# Interface mutations in a minibinder against a DUF4258 protein

The target was a bacterial DUF4258 domain-containing protein.

Target sequence: MKIQYSKHALAKIEERKIDKTLIERVLINAELTFYDIVNRTFVGISKVKIQEFETNLVVVYTKSEENFKIVTVYPCKNIEKEIKAKEKNRWIRI

Starting binder sequence: NSEEDRRLIRRFIGLVIAFFWNKDLERRKRLLREMKEVMKKIKDPERRRDLEKFIRYLERELREQQ

Folding the sequences together gives this model.
């Protein structure tokens, strides 16, 4: 498995002190997976712990064969609200 | 979430990736047929409906290609 990070994703990782191993876990076995029909990206979501706080990690990525490209990542406290908002016009669950 | 359903969903995602990678119309039609076969094997009815919705989205994309 080969993972590349965009400049934006690297900045978010550093800003939020996200452990890359958490991102890798989401890519391998996300609790929820969506496809974003606006960005044409996959969205993986799993509950994680960051700096002692439980949250949901959202990983936005593209994939070809065995290569992942991480477009962005962000922690999301209220994942139910995020999903409800994004399912209206752009996220389709797979 | 049975282990078999999780395996089938991973297979479905692989077919989706192949669909977006291949621009050939006949190949895309074959991939959609394979997606439908995987969807039919899913035991959880809510997950089957999710996959069906995504297949409908891909069918609209394919019609725009034609």
């Amino acid at each position: 498995m080969k993972i590349q990070y965009s400049k934006h994703a690297l900045a978010k990782i550093e800003e939020r002190k996200i452990d890359k191993t958490l991102i890798e876990r989401v890519l391998i076995n996300a609790e929820l997976t969506f496809y974003d029909i606006v960005n044409r990206t996959f969205v993986g979501i799993s509950k994680v712990k960051i700096q002692e706080f439980e949250t949901n990690l959202v990983v936005v990525y593209t994939k070809s064969e065995e290569n992942f490209k991480i477009v962005t990542v962000y922690p999301c406290k209220n994942i139910e609200k995020e999903i409800k908002a994004k399912e209206k016009n752009r996220w389709i669950r797979i | 979430n049975s282990e078999e359903d999780r395996r089938l969903i991973r297979r479905f995602i692989g077919l989706v990736i192949a669909f977006f990678w291949n621009k050939d119309l006949e190949r895309r039609k074959r991939l959609l047929r394979e997606m439908k076969e995987v969807m039919k094997k899913i035991k959880d009815p809510e997950r089957r409906r999710d996959l069906e919705k995504f297949i409908r989205y891909l069918e609209r994309e394919l019609r725009e290609q034609q």

All structures and changes in binding described here were predicted, not measured.

## 1. F20M/W21N

In the binder's first helix, Phe20 lay against target Tyr35, and Trp21 against target Ser64. With F20M/W21N in place, the binder was predicted to far outperform the starting sequence, and it became the working design. Met20 and Asn21 kept those contacts, and Asn21 added a hydrogen bond to the backbone of target Lys63. A smaller polar residue may have suited this strand end, although neither mutation was isolated.

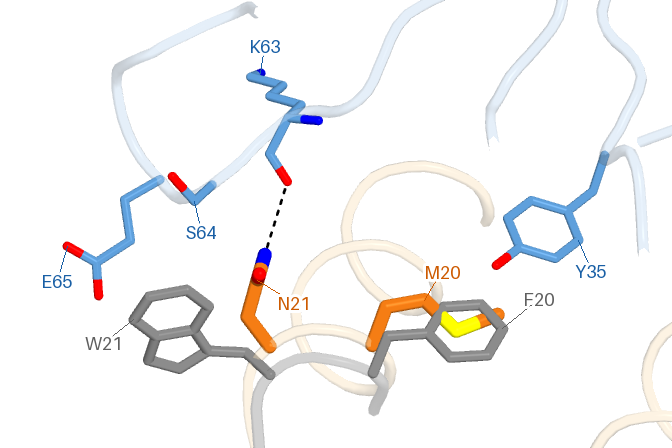
F20M/W21N beside target Tyr35, Lys63, Ser64 and Glu65, with old side chains gray, new ones orange and target residues blue. These views use one predicted model apiece and draw its polar contacts as dashes; a bond that most other predictions lack is treated as absent in the text.

## 2. R47K

Arg47, in the binder's third helix, rested against target Arg93 despite their like charges and hydrogen-bonded to the backbone of target Ile94. Given R47K, binding was expected to be greatly diminished. Lys47 found no stable partner, and binder Lys53 left target Ile92, although binder Phe12 reached Ile94. Positive charge alone apparently could not replace arginine's flat, hydrogen-bonding guanidinium group.

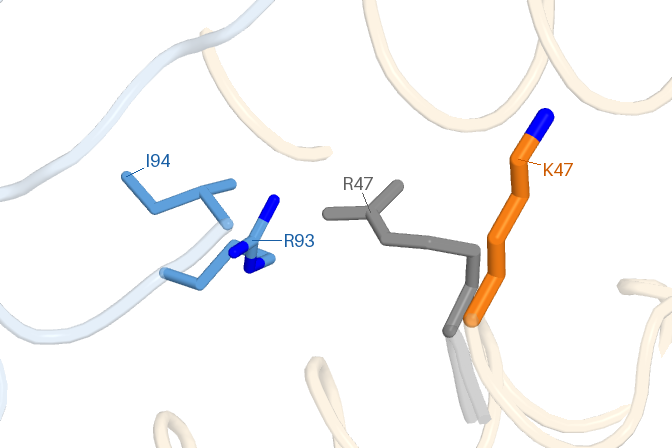
R47K beside target Arg93 and Ile94.

## 3. N21W/D50N

Binder Asn21 contacted target Lys63 and Ser64, while Asp50, in the third helix, touched target Arg93. Predicted binding by the N21W/D50N candidate trailed far behind that of the working design. Trp21 touched target Ser64 and Glu65 but lacked the hydrogen bond to Lys63. Asn50 stayed against Arg93, whereas binder Arg47 lost that contact. Either loss could have contributed.

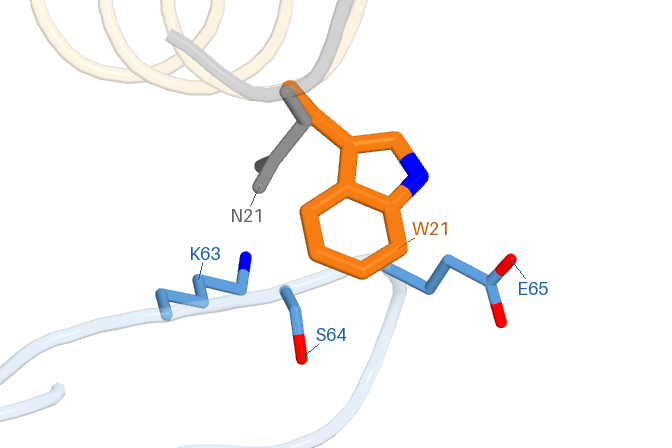
N21W beside target Lys63, Ser64 and Glu65.

## 4. F54V

Phe54, in the binder's third helix, nestled among target Tyr35, Ile92 and Ile94. With F54V in place, the binder was predicted to fall far short of the working design. No reliable bound arrangement emerged, probably because valine was too short to span this hydrophobic patch.

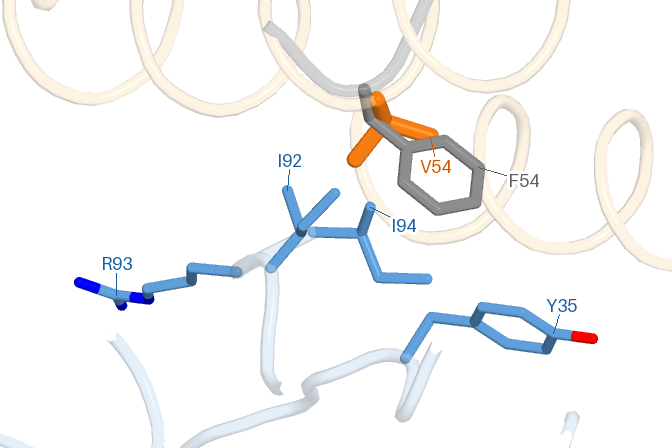
F54V superimposed on the earlier pose, with target Tyr35, Ile92, Arg93 and Ile94.

## 5. I17H

Ile17, in the binder's first helix, contacted target Phe42 and Lys63. Given I17H, improved binding was expected, and the mutation joined the working design. His17 kept both partners, while binder Phe12 gained contact with target Ile94, and binder Met20 with Phe42. The flat imidazole ring may have let the helix settle more closely.

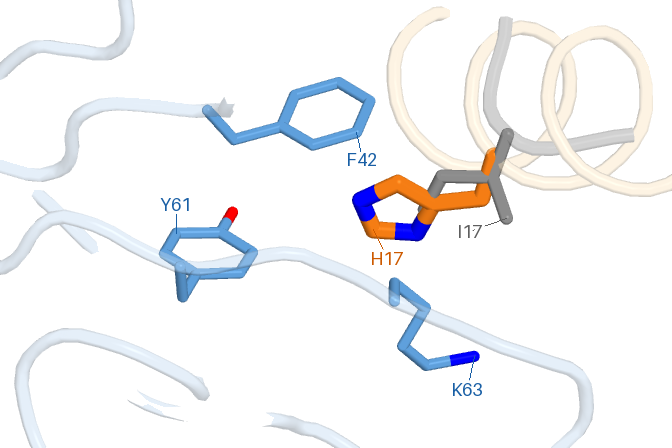
I17H beside target Phe42, Tyr61 and Lys63.

## 6. H17Y/R47H

Binder His17 touched target Phe42 and Lys63, and binder Arg47 engaged target Arg93 and Ile94. Computed binding by the H17Y/R47H candidate lagged far behind that of the working design. The binder could not be placed with confidence. Tyrosine may have been too bulky, or histidine too short to reach Ile94, but the effects were inseparable.

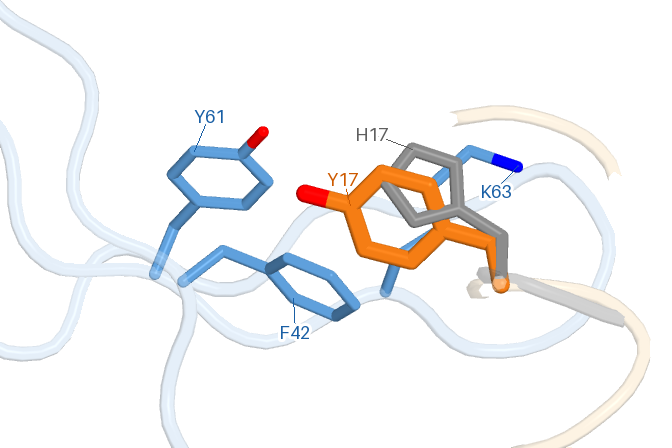
H17Y overlaid on the earlier pose, with target Phe42, Tyr61 and Lys63.

## 7. V16I/R47E

Val16, in the binder's first helix, leaned on target Phe42, while binder Arg47 bonded to target Ile94. With V16I/R47E in place, the binder was predicted to underperform the working design severely. No dependable complex formed in the model. Charge reversal was a plausible cause, though crowding by isoleucine could not be excluded.

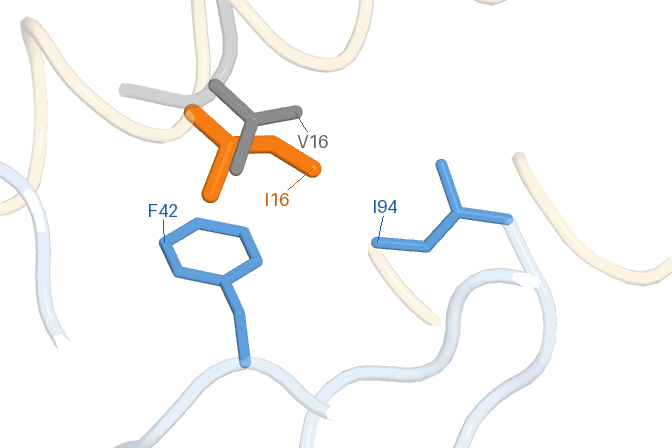
V16I beside target Phe42 and Ile94.

## 8. E61D

Glu61, in the binder's third helix, formed a salt bridge with target Arg40. Given E61D, much weaker binding was expected. Asp61 nevertheless kept the bridge, while binder Asp50 lost contact with target Arg93. The shorter side chain may have tugged the helix out of position, but the contacts did not explain so large a decline.

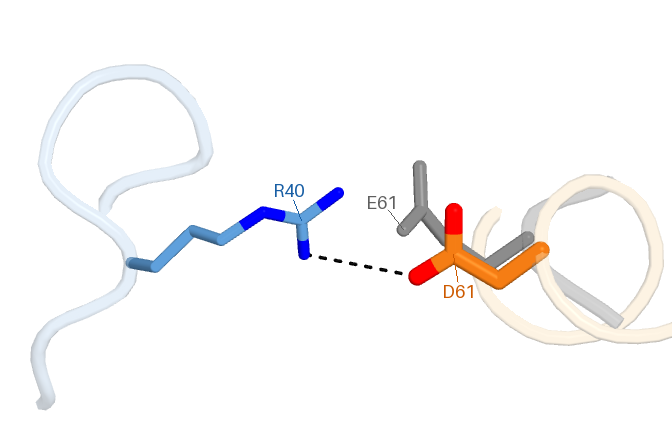
E61D beside target Arg40.

## 9. R47E

Binder Arg47, the partner of target Arg93 and Ile94, was now changed to glutamate alone. Modelled binding by the R47E candidate fell far below that of the working design. Its placement was uncertain, despite the prospect of attraction to Arg93. Because Ile94 ended the target chain, its terminal carboxylate may have favored arginine and repelled glutamate.

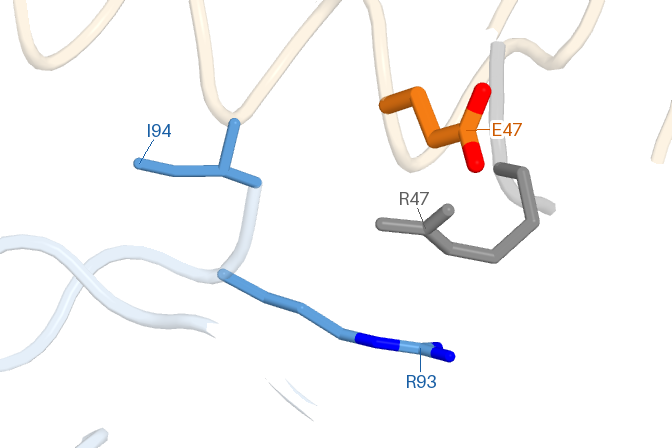
R47E beside target Arg93 and Ile94.

## 10. F54A

The ring of binder Phe54 bridged target Tyr35, Ile92 and Ile94. With F54A in place, the binder was predicted to perform far worse than the working design. As with valine, no convincing complex resulted, suggesting that this patch needed a large side chain to cover it.

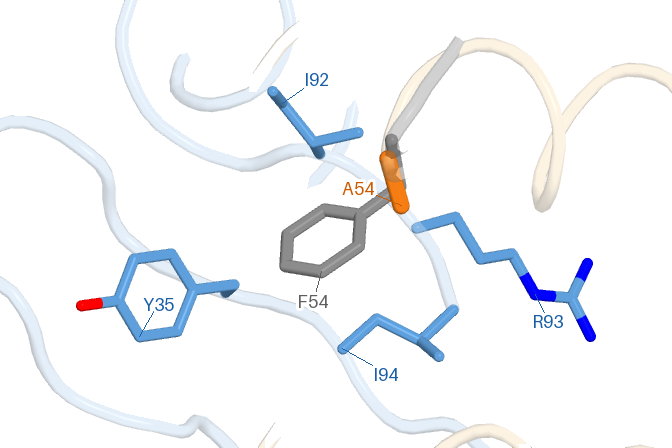
F54A superimposed on the earlier pose, with target Tyr35, Ile92, Arg93 and Ile94.

## 11. I13L/R47K

Ile13, in the binder's first helix, touched target Thr33 and Ile94, the latter also bonded by binder Arg47. Given I13L/R47K, diminished binding was expected. Leu13 kept both contacts and added target Phe42, but Lys47 again lacked a lasting partner, the likelier source of the loss. The penalty was milder than for R47K alone, but the working design had since changed, so leucine could not be credited.

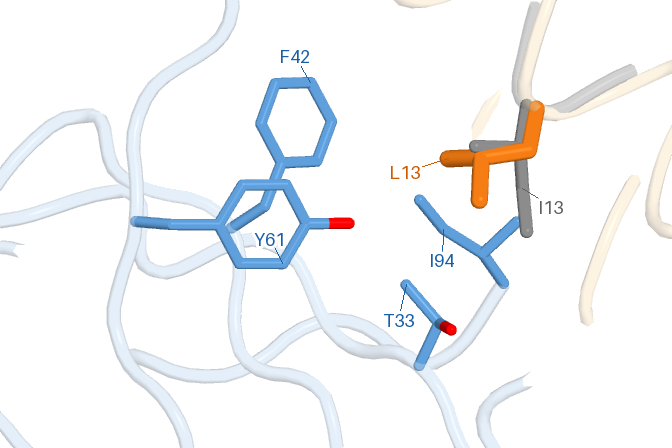
I13L beside target Thr33, Phe42, Tyr61 and Ile94.

## 12. I13P

Proline next replaced binder Ile13, which faced target Thr33 and Ile94. Predicted binding by the I13P candidate trailed that of the working design by a wide margin. No trustworthy binding mode was found. Proline lacks the amide hydrogen needed within a helix and probably distorted this one.

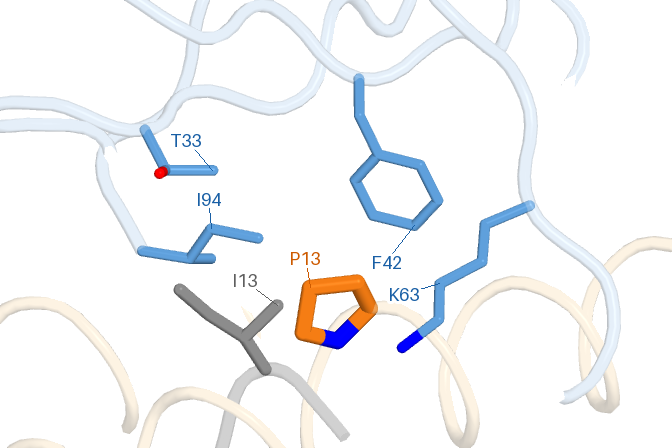
I13P beside target Thr33, Phe42, Lys63 and Ile94.

## 13. N21G

Binder Asn21 hydrogen-bonded to the backbone of target Lys63 and touched target Ser64. With N21G in place, the binder was predicted to outperform the working design, which it replaced. Gly21 formed a backbone-to-backbone hydrogen bond with target Glu65. Binder His17 gained packing against target Tyr61 and Phe68 and a hydrogen bond to Tyr61, while binder Asp50 loosened from target Arg93. Removing the side chain probably let the helix approach the target loop and seat His17 more deeply.

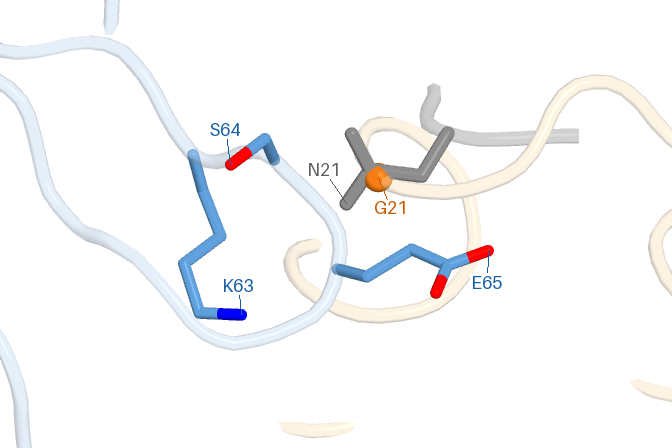
N21G beside target Lys63, Ser64 and Glu65.

## 14. R47W/Y57K

In the binder's third helix, Arg47 engaged target Arg93 and Ile94, and Tyr57 covered target Tyr35, Ile37 and Ile92. Given R47W/Y57K, binding was expected to be sharply reduced. The model could not position the binder reliably. Losing arginine's hydrogen bond or putting a charge on a hydrophobic surface could each have been responsible.

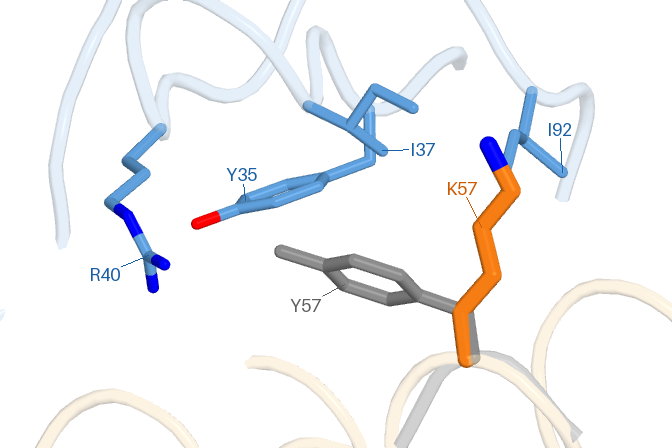
Y57K overlaid on the earlier pose, with target Tyr35, Ile37, Arg40 and Ile92.

## 15. R47Y

Tyrosine took the place of binder Arg47, next to target Arg93 and Ile94. Computed binding by the R47Y candidate was far poorer than that of the working design. The complex was ill defined, suggesting that an aromatic ring with a hydroxyl could not reproduce arginine's hold on the target backbone.

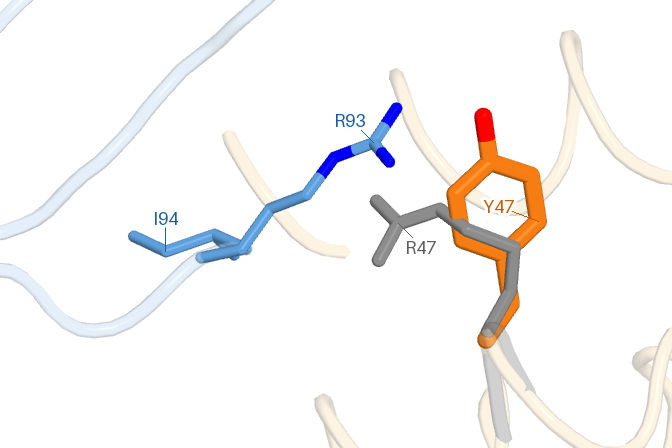
R47Y superimposed on the earlier pose, with target Arg93 and Ile94.

## 16. R47D

Binder Arg47, still contacting target Arg93 and Ile94, was exchanged for aspartate. With R47D in place, the binder was predicted to underperform the working design greatly. No credible bound structure emerged. Aspartate presumably shared glutamate's unsuitable charge and offered even less reach.

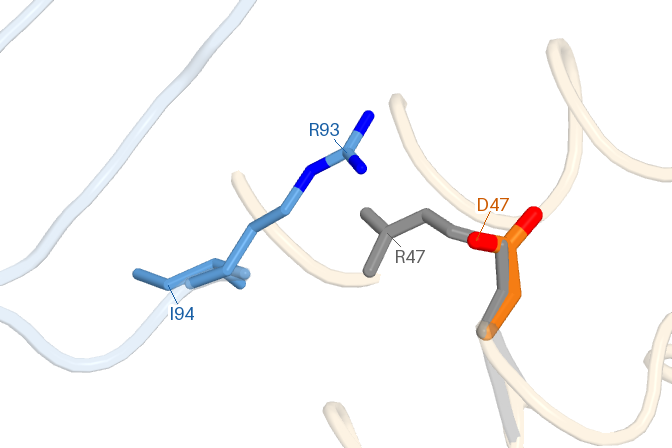
R47D overlaid on the earlier pose, with target Arg93 and Ile94.

## 17. I13T

Binder Ile13 sat against target Thr33 and Ile94. Given I13T, binding was expected to be essentially unaltered, and the mutation was not retained. Thr13 only grazed Ile94, while binder Asp50 regained contact with target Arg93. Together with the proline result, this suggested that an intact helix mattered more here than extensive packing.

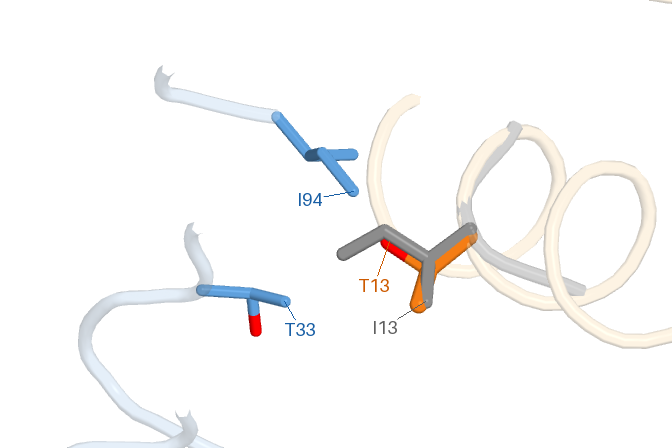
I13T beside target Thr33 and Ile94.

## 18. D50N

Binder Asp50 now made only marginal contact with target Arg93. Predicted binding by the D50N candidate resembled that of the working design, which was kept. Asn50 rested against Arg93, so the negative charge seemed dispensable. This pointed to tryptophan as the liability in N21W/D50N, although the backgrounds differed.

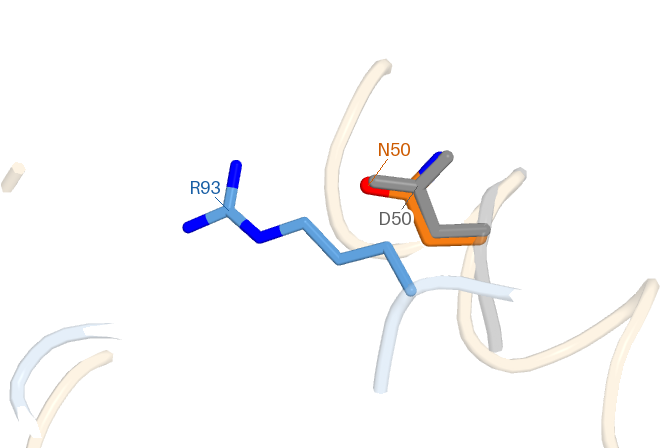
D50N beside target Arg93.

## 19. G21A/Y57G

Binder Gly21 bonded to the backbone of target Glu65, and binder Tyr57 lay across target Tyr35, Ile37 and Ile92. With G21A/Y57G in place, the binder was predicted to fare far worse than the working design. Its position on the target was unresolved. Glycine at 57 removed an aromatic ring and may have weakened the helix, while alanine could have crowded the target loop; neither was tested alone.

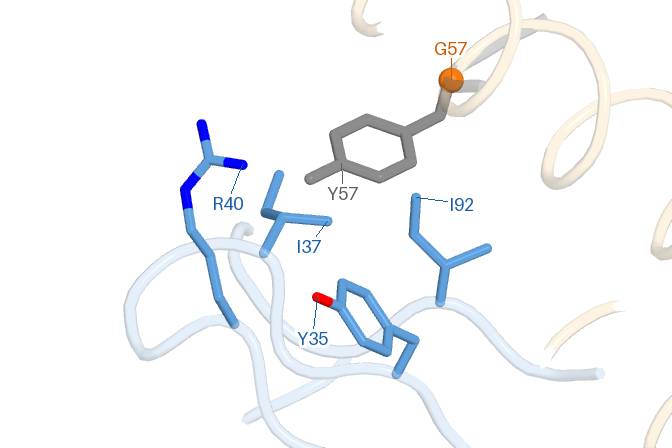
Y57G superimposed on the earlier pose, with target Tyr35, Ile37, Arg40 and Ile92.

## What the predictions favored

The best design was candidate 13, which carried I17H/F20M/W21G relative to the start and was predicted to bind far better, with a confidently modelled interface.

Final sequence: NSEEDRRLIRRFIGLVHAFMGNKDLERRKRLLREMKEVMKKIKDPERRRDLEKFIRYLERELREQQ

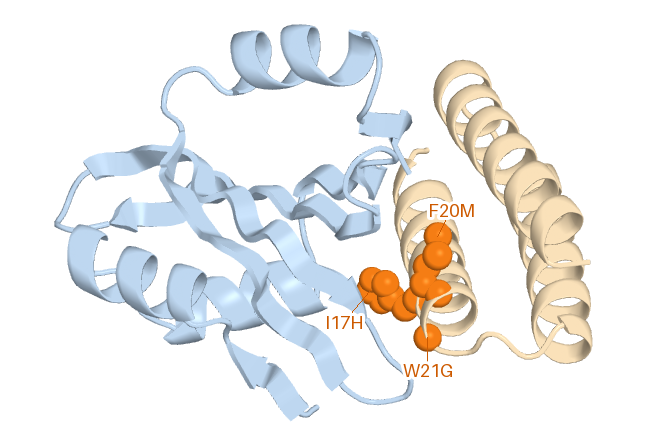
The final complex, with the target pale blue, the binder pale orange and side chains differing from the start as orange spheres.

In the binder's third helix, the predictions favored arginine at 47, bonded to the backbone of target Ile94, and aromatic residues at 54 and probably 57, covering the patch around target Tyr35 and Ile92. Glutamate was preferred to aspartate at 61, opposite target Arg40, whereas position 50 accepted aspartate or asparagine.

In the first helix, they favored histidine at 17, among target Phe42, Tyr61 and Phe68, and glycine at 21, against the target loop at Glu65. Binder Val16 and Met20 supplied hydrophobic contacts whose separate value was untested, and position 13 tolerated threonine. The predictions argued against proline at 13, small side chains at 54 and every tested replacement of Arg47, however unfavorable its positively charged neighbor on the target made it look.